# Shaping a minibinder for very short patch repair endonuclease

Target, a bacterial very short patch repair endonuclease: MTDTVDRDTRSRMMSGIRGKDTAPERAVRSGLHRRGLRFRLNVSGLPGRPDIVLSRWNAVVFVHGCFWHRHAGCRFSYTPKSRVAFWRQKFRENVVRDRRVVKELTADGWNVHMLWTCEITPARIARLAKAIRGKRS

Starting binder, 65 residues: MSPLERELIKLVAERETNPEIAALWKEVAESEGELSDEFEMVLAAYVDRNGDEEADALLQKILRQ

The two are predicted to dock like this:
């Protein structure tokens, strides 16, 4: 067998990624909630399926893994040494998609916020909370 | 599948809280075939999103070899 994982299985696993409640997401949510912000999860129909939606403040938050989303200058955003052409194409696609999602959400009137997983600290969450409160529709 | 890839996939299965998804990862960890480019991508996306330091270290070993 030349590939142990078929297409349907990969699709189910990828779908599980999108629905997963991760430790970084929990940390951000806890920090925002402690600071008086309230939010919804799993809101359908929004471009990019933001991790956190704060409708009262017209804000969405993405929690981005540094490798996948290409956090510039970050030690976690290293370049693979194998399958180089494949990864170069995939990273380009990821970056293009991320930019399009931000443009679409902004055009729909959302304030888009993003955190890198390597930067999740109480100070960063406090700064995020201040930014969310500083912008109202 | 390399021993490092199998080790990482086992760890991912152990850390997964959704039992249906955990079972899928475990099934892959117990298989004998090679992993495709597309599955390596799925594995990398999954690991990166979770922010698990141990899993990130294994992934980096796999991808930078």
């Amino acid at each position: 067998m030349t590939d142990t994982v078929d297409r349907d299985t990969r699709s189910r696993m990828m779908s599980g990624i999108r629905g997963k409640d991760t430790a970084p997401e929990r940390a951000v949510r806890s920090g925002l909630h402690r600071r008086g912000l309230r939010f919804r999860l799993n809101v359908s129909g929004l471009p990019g399926r933001p991790d956190i939606v704060l409708s009262r403040w017209n804000a969405v938050v993405f929690v981005h893994g540094c490798f996948w989303h290409r956090h510039a200058g970050c030690r976690f955003s290293y370049t693979p040494k194998s399958r180089v052409a494949f990864w170069r194409q995939k990273f380009r696609e990821n970056v293009v998609r991320d930019r399009r999602v931000v443009k679409e959400l902004t055009a729909d009137g959302w304030n888009v916020h993003m955190l890198w997983t390597c930067e999740i600290t109480p100070a960063r969450i406090a700064r995020l909370a201040k930014a969310i409160r500083g912008k109202r529709s | 599948m390399s021993p490092l890839e199998r080790e990482l996939i086992k760890l991912v299965a152990e850390r997964e809280t959704n039992p249906e998804i955990a079972a899928l990862w475990k099934e892959v960890a117990e298989s004998e075939g090679e992993l495709s480019d597309e599955f390596e991508m799925v594995l990398a996306a999954y690991v990166d999103r979770n922010g698990d330091e141990e899993a990130d270290a294994l992934l980096q070993k796999i991808l930078r070899q």

The site on the target includes an N-terminal stretch with Val5, Arg10 and Met13, an aromatic cluster of Phe67, Trp68, Phe86 and Trp87, and a loop carrying Phe76, Tyr78 and Arg83. The binder lays its third helix across this surface, flanked by its second and fourth helices.

All structures and binding effects here are model predictions, and experiments might show something different. Each round makes replacements in the best binder so far, called the reference, and is compared with it.

## The third helix and its neighbors

Round 1. What happens with Leu24Met in the binder's second helix and Glu40Trp in its third?

Prediction: Computed binding goes down. Glu40 has a salt bridge to target Arg83 and a hydrogen bond to target Trp87, whereas tryptophan lies against target Phe67 and Trp68. Met24 trades target Arg12 and Met13 for Arg10 and Met14. The whole binder shifts, possibly to accommodate the large ring.

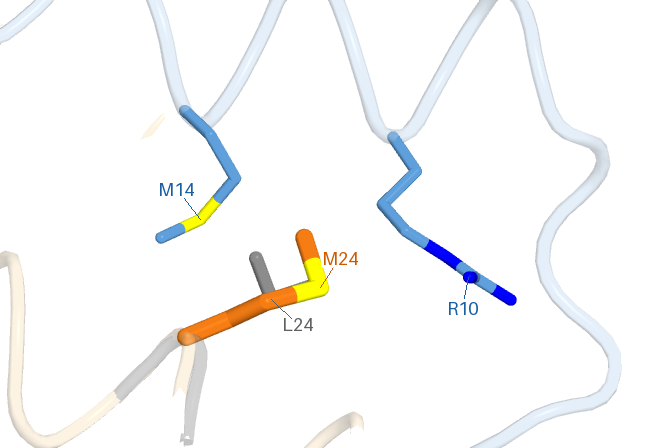
Leu24Met near target Arg10 and Met14, with the old binder laid onto the new pose; in close-ups, old side chains are gray, new ones orange and target residues blue. Only one of the repeated predictions is pictured each time, with dashes for its possible hydrogen bonds; some don't hold up in repeat predictions, and the text doesn't count them.

Round 2. How do Glu34Met, in the loop before the third helix, and Glu40Asp fare?

Prediction: The pair comes out behind. Met34 keeps the backbone pairing with target Thr4. Asp40 still touches target Trp87 but loses the hydrogen bond to it and the salt bridge to target Arg83, perhaps because it is shorter than glutamate.

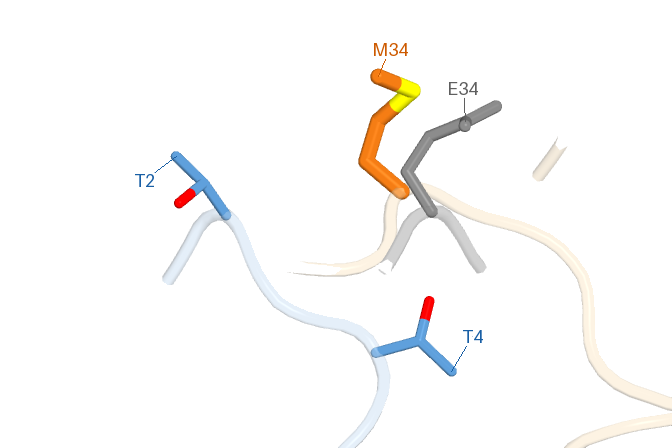
Glu34Met beside target Thr2 and Thr4.

Round 3. What follows from Glu32Ile in that loop and Phe39Ala in the third helix?

Prediction: The modelled interface deteriorates sharply, and the binder cannot be placed reliably. Glu32 only grazes the target, but Phe39 covers target Val5, Arg10 and Met13. Shrinking it to a methyl group probably leaves that patch unfilled.

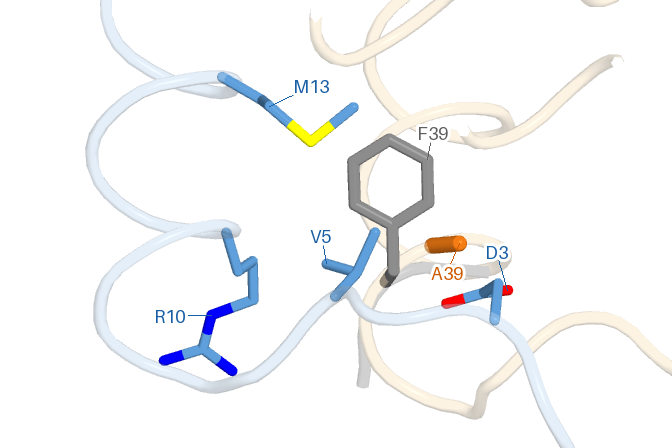
Phe39Ala with target Asp3, Val5, Arg10 and Met13.

Round 4. What do Asp37Trp and Ala44Phe, both in the third helix, do?

Prediction: They are computed to be very unfavorable, leaving no dependable pose. In the reference, Asp37 pairs with target Arg83, and Ala44 sits against target Phe67 and Trp87. Tryptophan cannot form that salt bridge, and phenylalanine may crowd the target's rings.

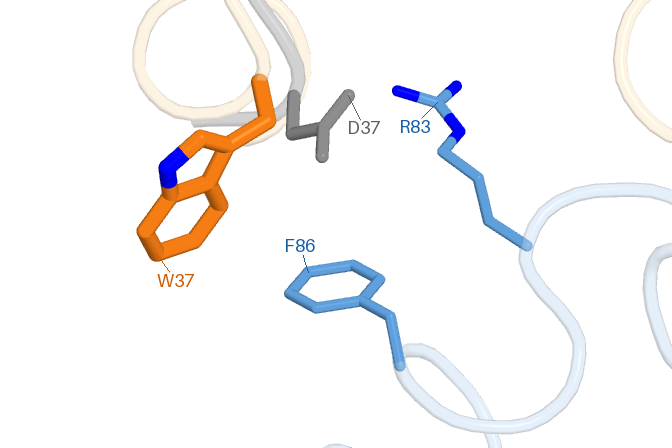
Asp37Trp with target Arg83 and Phe86.

Round 5. How does Glu40Asp behave alongside Met1Leu at the binder's N-terminus?

Prediction: This variant falls far behind in the prediction. Leu1 has no lasting contact, and Met1 had hardly any. Here Asp40 keeps the salt bridge to target Arg83 but leaves target Trp87. Aspartate thus reaches just one of these partners in each of its models, though that scarcely explains so large a drop.

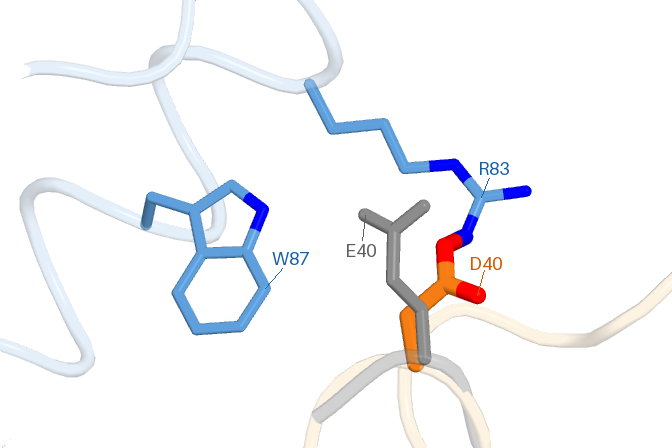
Glu40Asp with target Arg83 and Trp87.

Round 6. What about Arg15Ala in the first helix with Glu38Lys in the third?

Prediction: Computed binding goes down steeply, and the binder's position becomes uncertain. Arg15 is peripheral, while Glu38 forms a salt bridge with target Arg10. Lysine would set one positive charge against another, a plausible source of the loss.

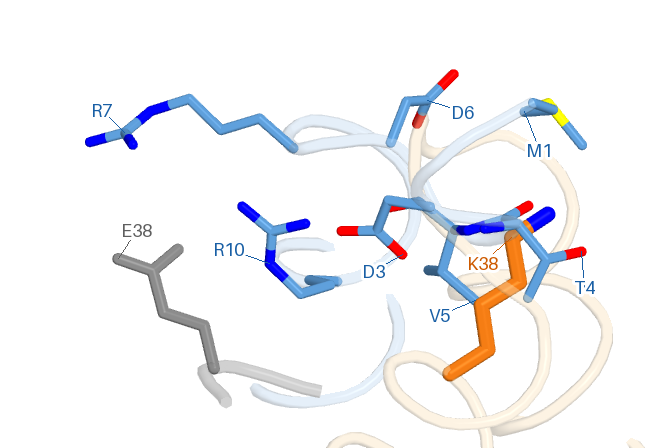
Glu38Lys, laid onto the earlier design's pose, with target residues including Asp3, Arg7 and Arg10.

Round 7. How does the third helix respond to Glu40Tyr and Tyr46Ile?

Prediction: The pair is expected to hurt badly, and no trustworthy pose emerges. Tyrosine removes the charge facing target Arg83 and, like tryptophan earlier, may be too bulky there. Isoleucine has less reach than Tyr46, which rests on target Ile17 and Lys20.

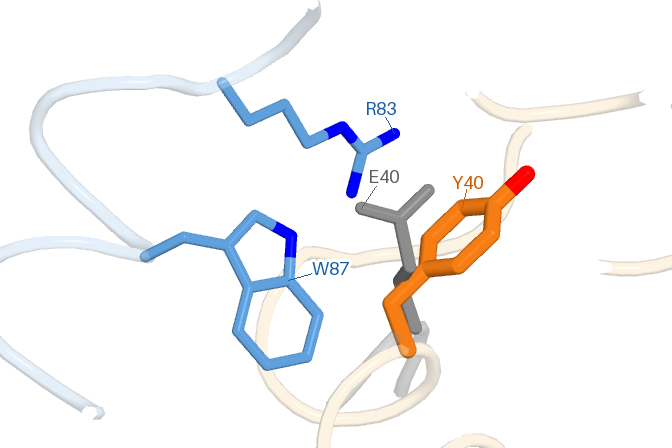
Glu40Tyr, laid onto the earlier design's pose, with target Arg83 and Trp87.

Round 8. What comes of Trp25Phe in the second helix and Asp48Leu in the third?

Prediction: The design comes out far behind, without a convincing placement. Trp25 lies on target Met13, and Asp48 hydrogen-bonds to the backbone of target Cys66, Phe67 and Trp68. Leucine's side chain cannot accept hydrogen bonds, which seems more disruptive than exchanging one aromatic ring for another.

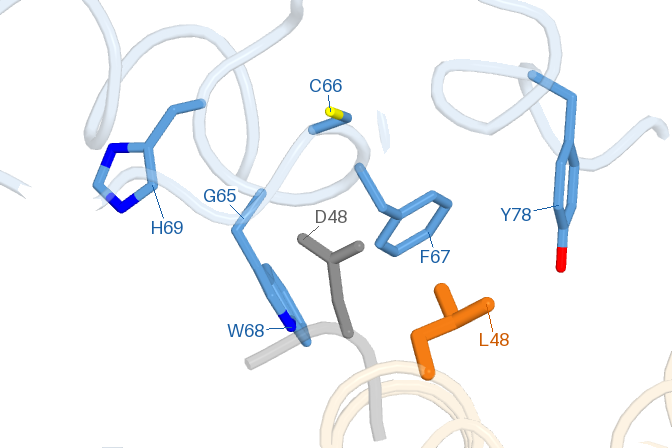
Asp48Leu with target Gly65 through His69 and Tyr78.

## Along the third and fourth helices

Round 9. What is the effect of Phe39Leu with Asp56Met in the fourth helix?

Prediction: The modelled interface improves. Leu39 gives up target Met13 but still covers Val5 and Arg10. Asp56 had no consistent partner, whereas Met56 settles on target Phe76, and binder Met41 gains contact with target Trp87. Methionine suits an aromatic face, so the added nonpolar contact may help, though neither replacement is tested alone. Both are carried forward into the new reference.

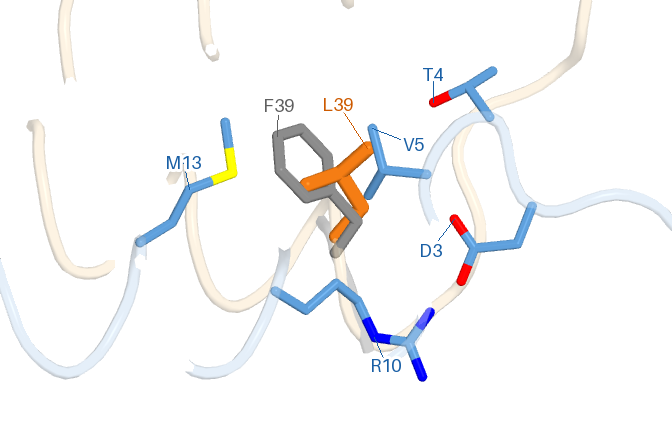
Phe39Leu with target residues including Val5, Arg10 and Met13.

Round 10. How do Ala44Asp and Arg49Asn fare in the third helix?

Prediction: They are computed to be strongly unfavorable, with no reliable pose. Aspartate would press a charge against target Trp87, where alanine fits. Asparagine gives up Arg49's salt bridges to target Glu25 and Asp51, and may not reach the backbone of target Ile17 and Lys20. This round cannot separate the two effects.

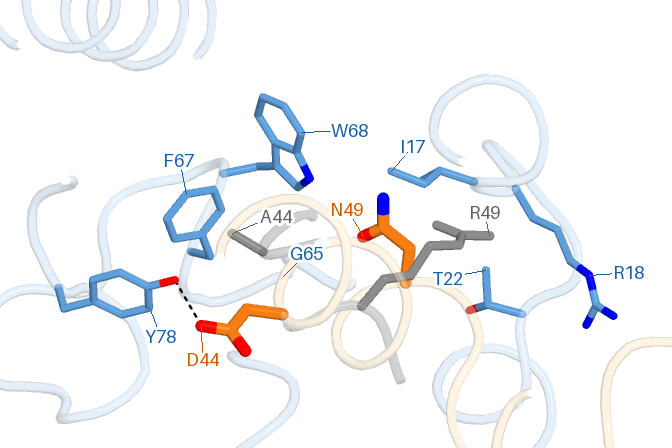
Arg49Asn and Ala44Asp with target residues including Ile17, Thr22, Phe67 and Trp68.

Round 11. What happens with Val28Phe in the second helix and Met41Ile in the third?

Prediction: Computed binding drops. Phe28 makes fuller contact with target Val5 and Met13, but Ile41 keeps only Trp68 and Phe86 of its target partners, losing Trp87 and Lys90. A long, flexible methionine probably follows this pocket better than a branched side chain.

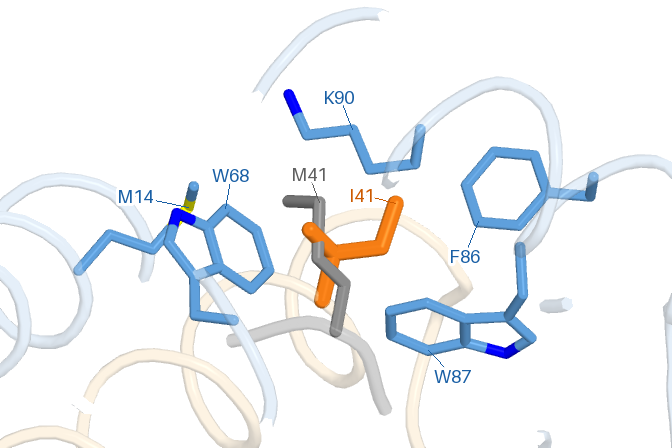
Met41Ile with target Met14, Trp68, Phe86, Trp87 and Lys90.

Round 12. What do Glu16Lys, in the loop after the first helix, and Gln60Glu, in the fourth helix, bring?

Prediction: They come out behind the reference. Glu60 preserves glutamine's contacts with target Tyr78. Lys16 loses the salt bridge to target Lys20, and binder Tyr46 and Arg49 lose their contacts with that residue too. The charge reversal may loosen this edge of the interface.

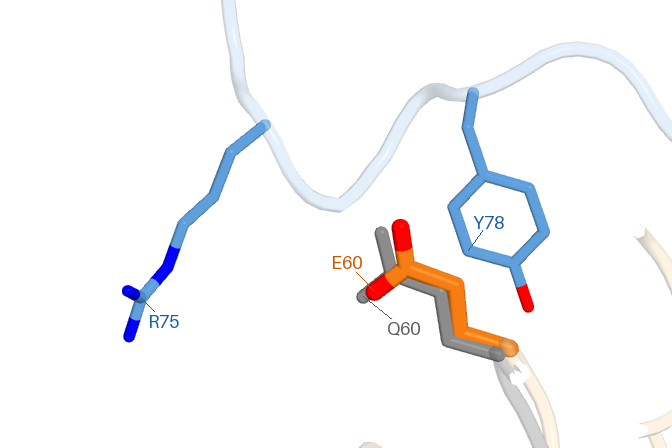
Gln60Glu with target Arg75 and Tyr78.

Round 13. How does the end of the third helix take Asp48Met and Asn50Ile?

Prediction: The modelled interface deteriorates greatly. Ile50 touches target Lys20 just as asparagine does. Met48 lies against target Phe67, Trp68 and Tyr78, but the hydrogen bonds to the target backbone vanish. Together with Asp48Leu, this suggests that nonpolar contact cannot substitute for those bonds.

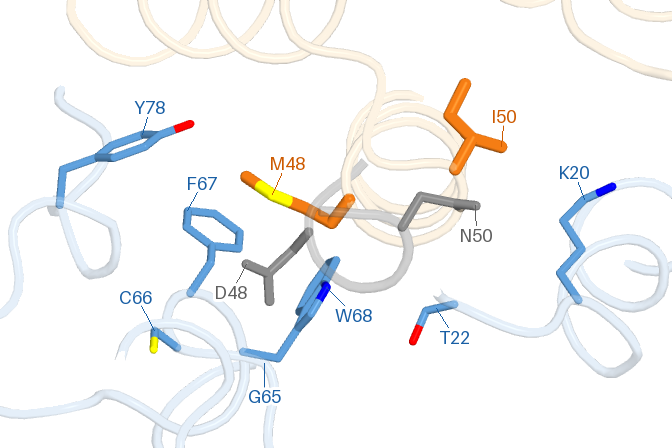
Asp48Met and Asn50Ile with target residues including Lys20, Cys66, Phe67, Trp68 and Tyr78.

Round 14. What follows from Leu39Met and Arg49Ala?

Prediction: Computed binding is essentially unchanged, and the reference stays. Met39 keeps target Val5 and Arg10 and adds Met13. Ala49 only brushes the target, giving up arginine's salt bridges and hydrogen bonds. Either these contribute less than they appear to, or Met39 compensates. In hindsight, Ala44Asp becomes the likelier cause of the loss in round 10.

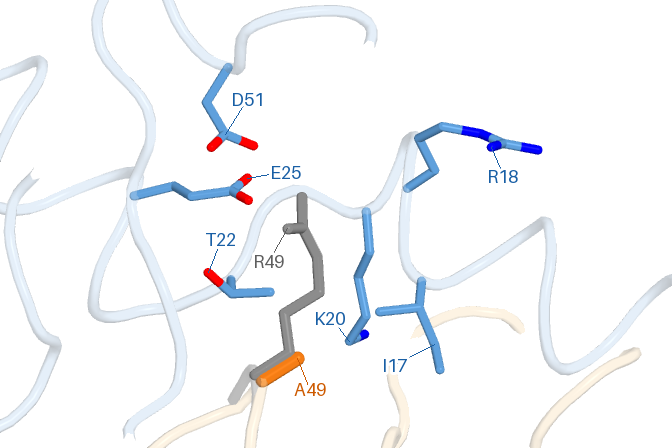
Arg49Ala with target residues including Ile17, Lys20, Glu25 and Asp51.

Round 15. What about Glu40Gln with Ile62Val in the fourth helix?

Prediction: This pair comes out ahead. Gln40 replaces the salt bridge to target Arg83 with a hydrogen bond and no longer contacts target Trp87. Val62 only skims target Ser82, where isoleucine had no regular contact. Glutamine keeps glutamate's length, unlike aspartate or the aromatics, which may explain why it is tolerated, but the contacts do not account for the gain. Both replacements join the reference.

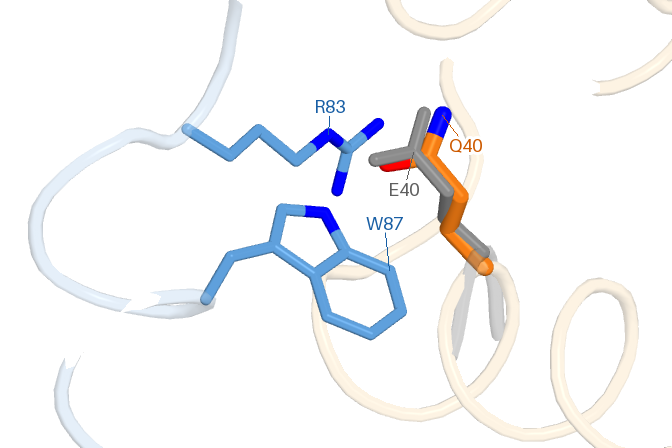
Glu40Gln with target Arg83 and Trp87.

## The connecting loop and the fourth helix

Round 16. How do Glu34Ile and Ser36Leu fare in the loop leading into the third helix?

Prediction: They are expected to hurt considerably. Ile34 gains backbone hydrogen bonds with target Thr2 and Thr4, while Leu36 touches target Asp3 without serine's hydrogen bond to it. Serine often caps the start of a helix, so leucine might also unsettle the binder itself.

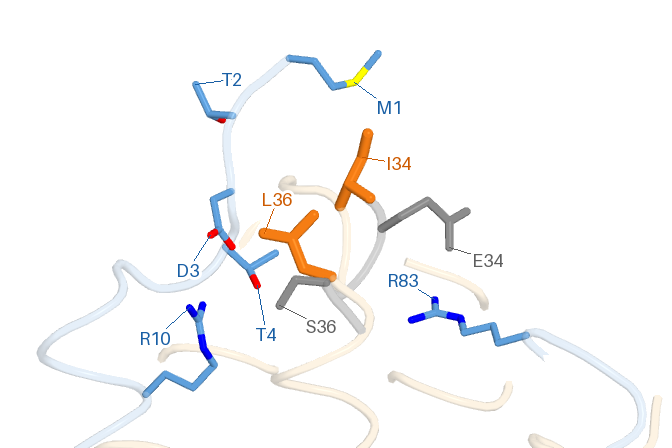
Glu34Ile and Ser36Leu with target residues including Thr2, Asp3, Thr4 and Arg83.

Round 17. What is the result of Met56Ile with Gln65Trp at the binder's C-terminus?

Prediction: Computed binding declines. Ile56 still meets target Phe76, and position 65 finds no stable partner with either side chain. Binder Arg64 loses its hydrogen bond to the backbone of target Thr79, but the contacts at the replaced positions offer no clear explanation.

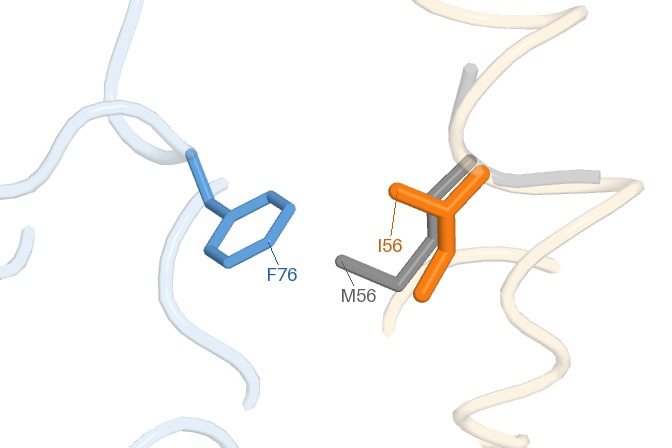
Met56Ile beside target Phe76.

Round 18. What do Leu59Ile and Gln60Ile do in the fourth helix?

Prediction: The variant lands far behind. Position 59 remains at the fringe of target Tyr78. Ile60 still rests on that tyrosine but loses the hydrogen bond to it that glutamine and glutamate both allow, and binder Arg64 lets go of target Thr79. Adjacent isoleucines, branched close to the backbone, may distort the helix.

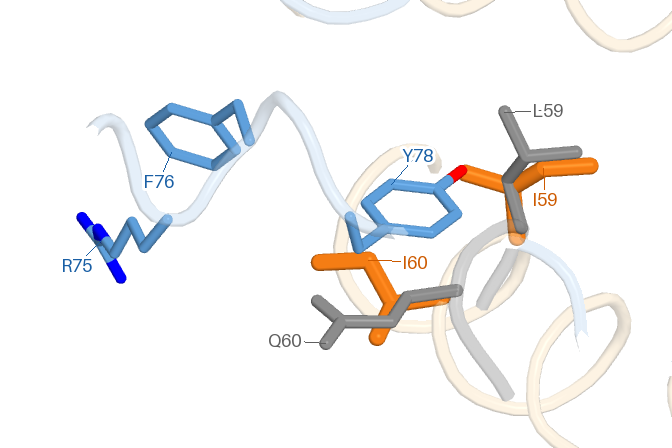
Gln60Ile and Leu59Ile with target Arg75, Phe76 and Tyr78.

Round 19. How does the connecting loop respond to Leu35Trp and Ser36Thr?

Prediction: The modelled interface deteriorates markedly. Trp35 keeps its backbone hydrogen bond to target Arg83, but Thr36 loses serine's bonds to target Asp3 and Arg83, and binder Gln40 also leaves Arg83. Threonine retains a hydroxyl, so the geometry of this turn may matter as much as polarity, although the bulky tryptophan could share the blame.

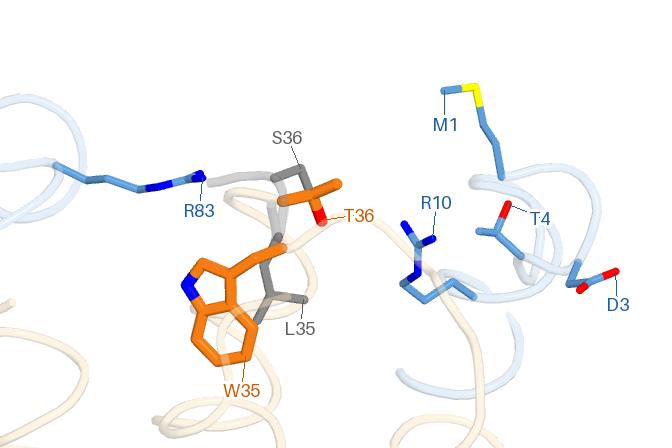
Ser36Thr and Leu35Trp with target residues including Asp3, Arg10 and Arg83.

## What the target wants from a binder

The best design is the reference from round 15, carrying Phe39Leu, Glu40Gln, Asp56Met and Ile62Val. It comes out far ahead of the starting binder in the prediction, with a confidently modelled interface.

Its sequence is: MSPLERELIKLVAERETNPEIAALWKEVAESEGELSDELQMVLAAYVDRNGDEEAMALLQKVLRQ

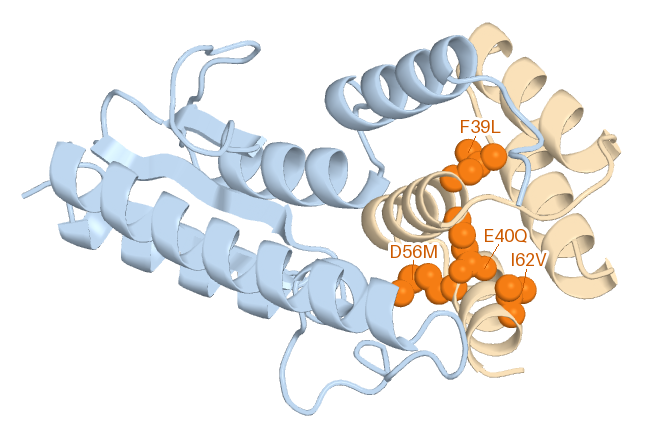
The final complex, with the target pale blue, the binder pale orange and side chains that differ from the start as orange spheres.

Because the replacements come in pairs, preferences at single positions are inferences. The predictions favor a third helix that combines nonpolar fit with well-placed polar groups. That means leucine or methionine at binder position 39 against target Val5 and Arg10, methionine at 41 among target Trp68, Phe86 and Trp87, and a small alanine at 44. They also favor Asp48 for bonding to the backbone of target Cys66 through Trp68, whereas Arg49 may be negotiable.

Around target Arg83, the predictions favor binder Ser36, Asp37 and Gln40. At the edges, they favor binder Glu16 opposite target Lys20, Met56 on target Phe76 and Gln60 beside target Tyr78.

They disfavor positive charge at binder positions 16 and 38, aromatics or aspartate at 40, bulk or charge at 44, alanine at 39, and nonpolar side chains in place of Ser36 or Asp48.